Q: The target is a bacterial HEPN domain-containing protein: MNFFDTFQDDLKKQRYKKAAFELHQATERFYSCLLLVLTNYKPNTHNLKLLNSLSILQDERLAEVFPQDSKFQRRRFQLLKRAYVDARYSEHYQITEEELTWLAERVRDLQALTEELCLEKIESFER

The starting design is a 65-residue minibinder: MSEKLIKQLIKLVKKYGKYSKKVEKEILSYVNDEKFTSRLRLLIKKGISSSDIVEAVMEFLRANQ

A model of the two together, with the target as the first chain:
């Protein structure tokens, strides 16, 4: 099952809150897998801000996945972070297709970097 | 120079985290770890708040025990 196919289907059906929650869950899963492989420790948290900062302490390349240099970038990351609770329970949580598309590209980058870093770790054991 | 960064981190842990002598000794062990110190500087450069930096470092220490 390709996560991004499910996400794109929800976008087409204008299920923006569902799509945001799916992105949050995917982001959390990629961070957790990355951290488990790199450190043998699975963080017990749903807090993407903590997972992001912790991942940067493991490898600085992860700093570029969710840029927070501009107000718009910080707001979009905050929308993703809030999706765990607010997308399910808050009538005031709103997210646009443009914001979701931007965030989905961030999550694609996270997936790719997670795979790269995990392969590098596995190869370091074989040397 | 990394000594100043690590001493400042210890001060932040005292302010925002659960300080102990054990935690201090663990943090001091990274004074010559260039990967750790450069990544910590990157968090600061990216504007991550001091309390969030402390939270991430505390989890980092747990992950590396």

Where do they meet?

A: The structures and binding outcomes here are all computed, not measured. Binder helices 3 and 4 cover a mostly helical target patch, where Leu50, Leu54, Ile56 and Leu57 form a hydrophobic surface flanked by Tyr41 and Glu60.

Q: What does the first trial, L42Y+L43I, do?

A: Binder Leu42 rests against target Ile56, Glu60 and Ala63, and Leu43 against Ser53, Ile56 and Leu57. The modelled interface deteriorates sharply. No reliable binding arrangement emerges; perhaps the larger ring or the shifted branch fits poorly.

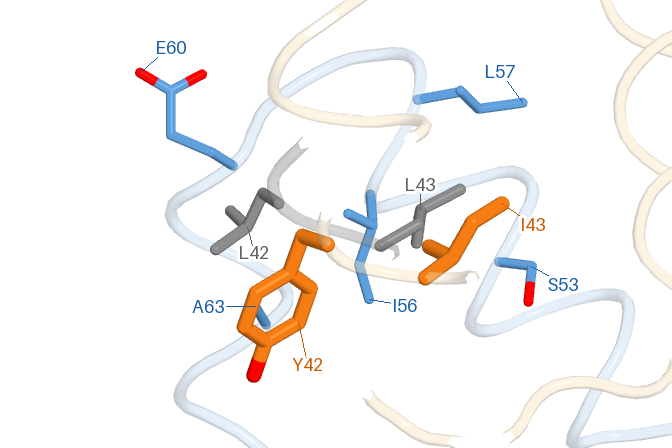
L42Y+L43I near target Ile56, Leu57 and Glu60, with old side chains gray, new ones orange and target residues blue. Here and below, any dashes link polar atoms that lie close in one sampled model; the description keeps to bonds found in a majority of the models.

Q: And R39A+A56G?

A: Binder Arg39 forms a salt bridge with target Glu60 and hydrogen-bonds to the backbone of Leu57 and Gln58; binder Ala56 touches target Ser53. The pair comes out behind in the prediction. The binder sits differently and neither new residue keeps a steady contact, suggesting that the trimming removes an anchor.

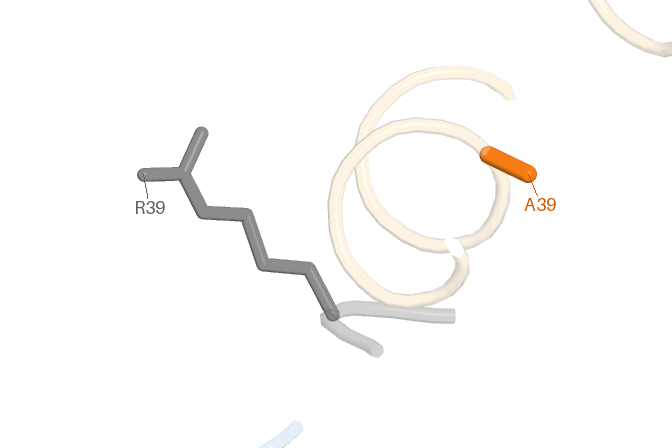
R39A, with the old binder overlaid on the new pose and no target residue near enough to draw.

Q: What about I48V+E59L?

A: Binder Ile48, in a loop, grazes target Ser53. Binder Glu59 hydrogen-bonds to target Tyr41 and lies against Leu50 and Leu54. This variant is expected to be a weaker binder. Val48 still grazes, and Leu59 touches the same residues without the hydrogen bond, a plausible cost.

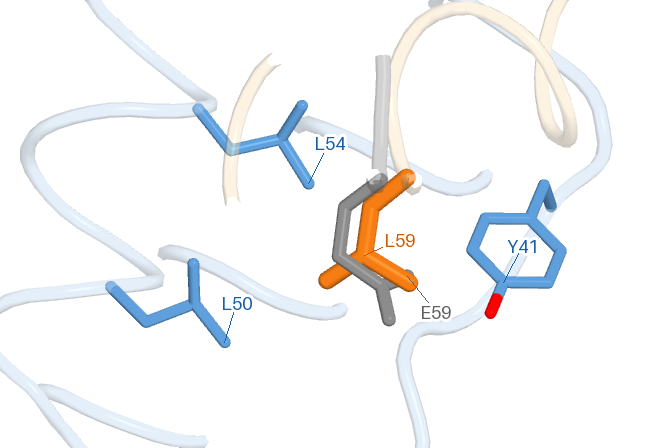
E59L beside target Tyr41, Leu50 and Leu54.

Q: How does A63F fare?

A: Binder Ala63 sits against target Thr39 and Tyr41. The mutation is computed to be unfavorable. The ring also reaches target Leu54, but binder Glu59 loses target Leu50, so the bulk may disturb neighboring packing.

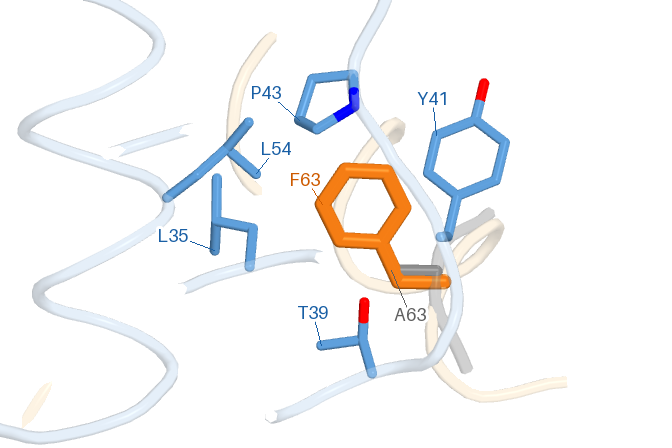
A63F among target Thr39, Tyr41 and Leu54.

Q: And R39K?

A: Binder Arg39 holds both the target backbone and Glu60. Lysine comes out far behind in the prediction. The binder cannot be placed with confidence, which suggests that charge alone cannot replace arginine's broad, hydrogen-bonding guanidinium group.

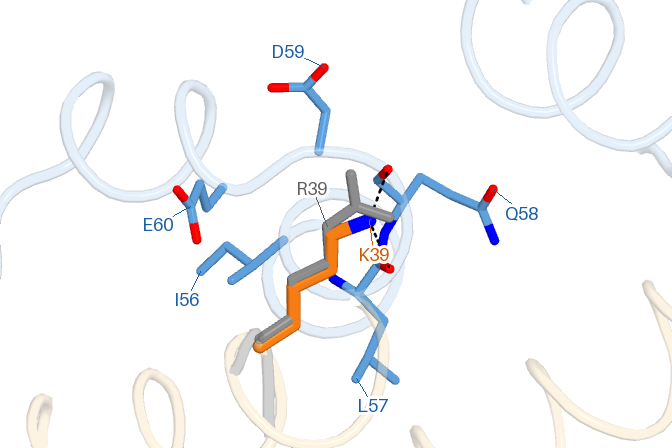
R39K near target Leu57, Gln58 and Glu60.

Q: What happens with E59Y+R62F?

A: Binder Glu59 hydrogen-bonds to target Tyr41, which binder Arg62 only brushes. The modelled interface deteriorates greatly. Tyr59 hydrogen-bonds to target Thr39 and the Tyr41 backbone, and Phe62 leans on Tyr41, but binder Asp52 loses its salt bridge to target Lys49, and binder Phe60 loses target Gln58. Accommodating the rings may cost more than it gains.

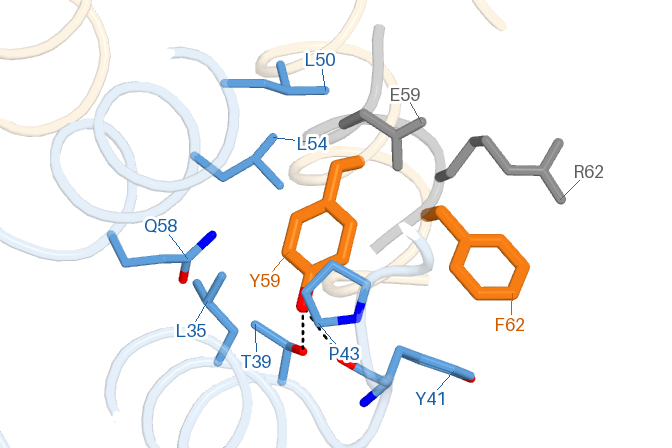
E59Y+R62F around target Thr39, Tyr41 and Leu54.

Q: And R62W?

A: Here only binder Arg62, at the fringe of target Tyr41, changes. The result is expected to be a much weaker binder. Tryptophan does settle against Tyr41, so the contacts leave the drop unexplained.

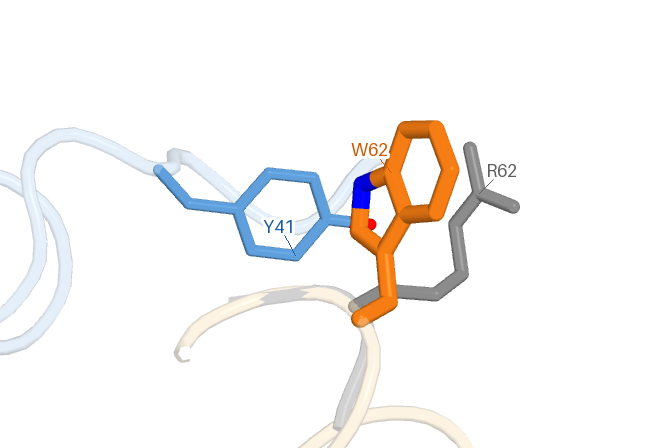
R62W beside target Tyr41.

Q: What of R39L+K46N?

A: Binder Arg39 and Lys46 form salt bridges with target Glu60 and Asp69, respectively. Replacing both is computed to be highly unfavorable. No dependable complex appears, possibly because neutral side chains cannot maintain those pairings.

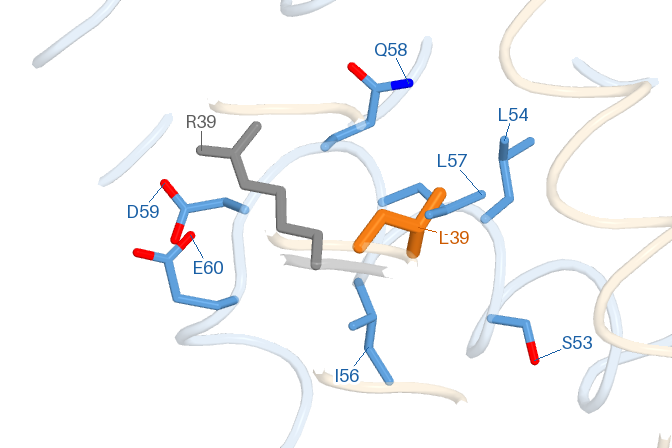
R39L overlaid on the earlier design's pose, near target Leu57, Gln58 and Glu60.

Q: How about A56L+E59D?

A: Binder Ala56 faces target Ser53, while binder Glu59 reaches target Tyr41. This pair falls far behind in the prediction. Its placement is uncertain: leucine may crowd a tight spot, or aspartate may be too short.

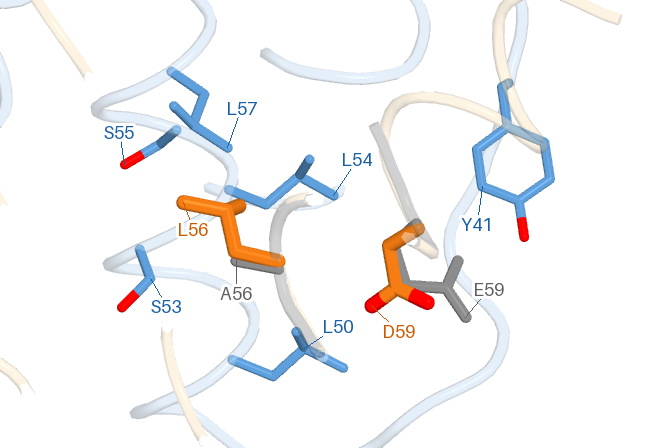
A56L+E59D overlaid on the earlier design's pose, near target Tyr41, Ser53 and Leu54.

Q: And R62K?

A: Binder Arg62 makes only glancing contact with target Tyr41. The modelled interface improves, and this becomes the working design. Lys62 lies against Tyr41; its slimmer chain may fit the ring better while keeping the positive charge.

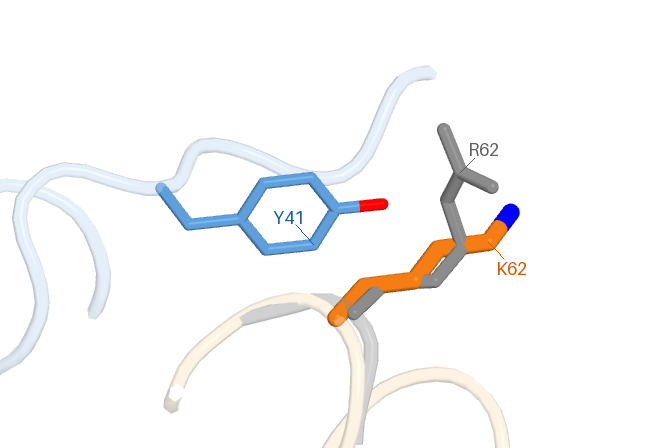
R62K beside target Tyr41.

Q: What does A56S+E59A do?

A: Binder Ala56 meets target Ser53, and binder Glu59 spans target Tyr41, Leu50 and Leu54. A much weaker binder than the working design is expected. Ser56 merely skims the surface, and Ala59 retains only Leu54. Lost packing and the missing hydrogen bond probably contribute.

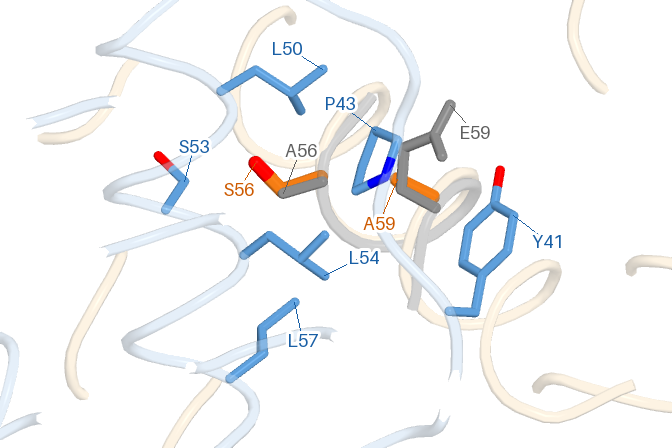
A56S+E59A facing target Tyr41, Leu50, Ser53 and Leu54.

Q: And E59Q+F60P?

A: Next to Glu59 and its bond to target Tyr41, binder Phe60 covers target Leu57 and Gln58. The mutations are computed to be strongly unfavorable. No convincing pose results. Proline likely disrupts helix 4 as well as removing the ring, so glutamine's own effect is unknown.

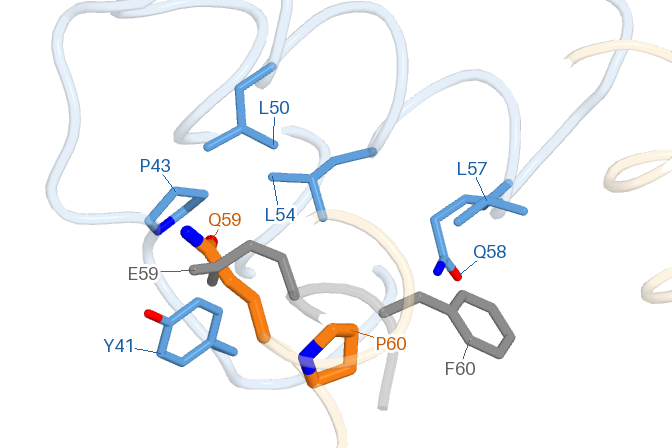
E59Q+F60P near target Tyr41, Leu57 and Gln58.

Q: What about L42N+K46R?

A: In the working design, binder Leu42 and Lys46 both touch target Ile56 and Ala63, with Lys46 also bonding to that alanine's backbone. The variant comes out behind in the prediction. Arg46 adds hydrogen bonds to target Asn52 and the Phe66 backbone, but Asn42 scarcely reaches the target. Losing leucine's packing may outweigh those gains.

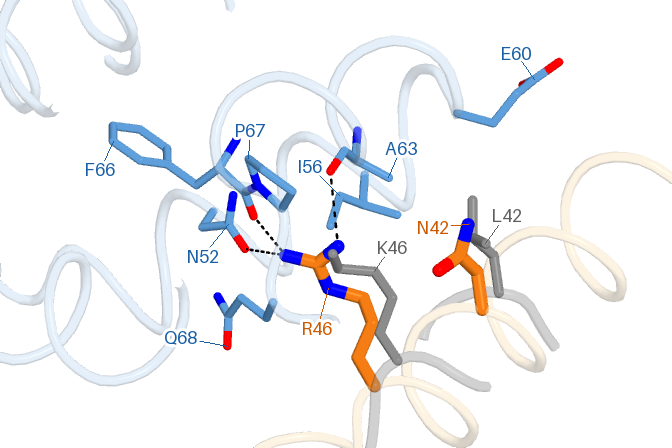
L42N+K46R among target Asn52, Ile56, Ala63 and Phe66.

Q: And K62L?

A: Binder Lys62 rests on target Tyr41. With leucine, the modelled interface deteriorates markedly. Leu62 touches the same tyrosine, so contacts alone do not explain it; lysine's charge or flexibility may matter.

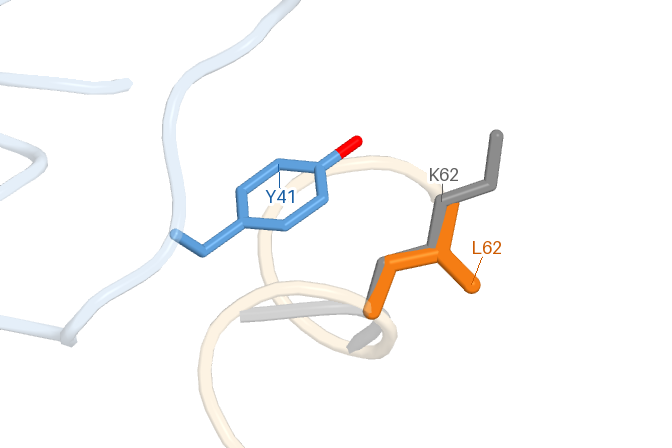
K62L beside target Tyr41.

Q: How does K46M+I48T fare?

A: Binder Lys46 contacts target Ile56 and Ala63, and binder Ile48 grazes target Ser53. The variant is expected to be a stronger binder and becomes the working design. Met46 keeps the packing without the backbone hydrogen bond, Thr48 brushes target Lys49 and Ser53, and binder Asp52 loses its salt bridge. Methionine may suit its nonpolar neighbors better, though either mutation could be responsible.

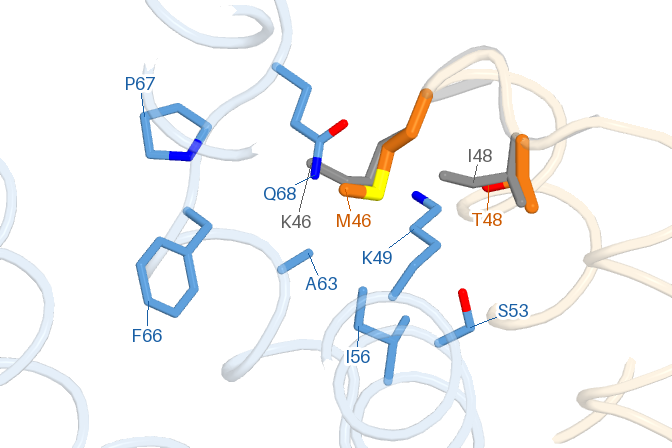
K46M+I48T near target Lys49, Ser53, Ile56 and Ala63.

Q: And E55Y+K62Y?

A: Binder Glu55 lies against target Leu50, and binder Lys62 against target Tyr41. The pair comes out far behind in the prediction. Both tyrosines keep those partners, while target Leu50 trades contact with binder Glu59 for Asp52. The cause is unclear, though the result echoes the other uncharged replacements at position 62.

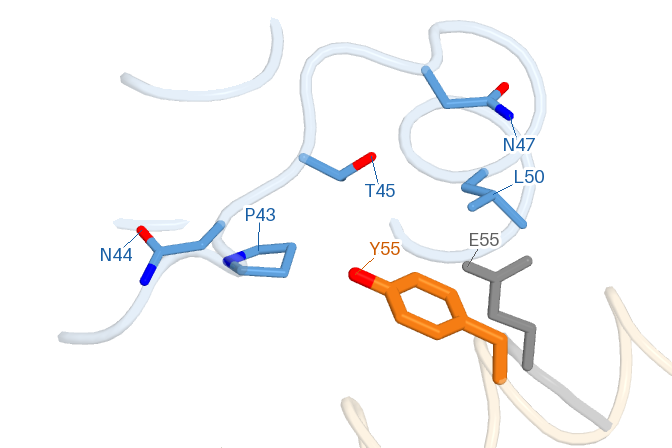
E55Y near target Pro43, Asn47 and Leu50.

Q: Which design is best overall?

A: The one carrying K46M+I48T+R62K, which has a confidently modelled interface and is predicted to bind better than the start: MSEKLIKQLIKLVKKYGKYSKKVEKEILSYVNDEKFTSRLRLLIKMGTSSSDIVEAVMEFLKANQ

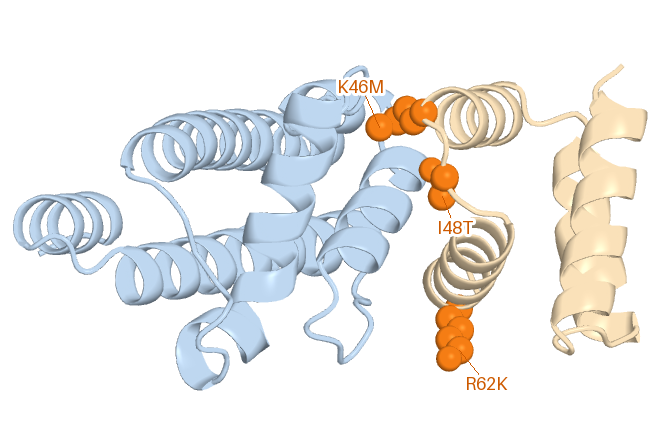
The whole final complex, with the target pale blue, the binder pale orange and the K46M+I48T+R62K side chains as orange spheres.

Q: So what does this target want from a binder?

A: The predictions favor hydrophobic packing between polar anchors. On binder helix 3, that means Arg39 for target Glu60 and the nearby backbone, with Leu42 and Leu43 around target Ile56. Met46 and the loop's Thr48 are favored as a pair.

On binder helix 4, they favor Glu59 hydrogen-bonding to target Tyr41, a slender, charged Lys62 beside that ring, Phe60 over target Leu54 and Leu57, and small alanines at 56 and 63. Only positions 39, 62 and 63 are tested singly, so the other preferences are less certain.

The predictions argue against replacing Arg39, even with lysine, against aromatics or leucine at 62, and against a bulky ring at 63. More tentatively, they disfavor giving up Glu59 or putting proline into helix 4.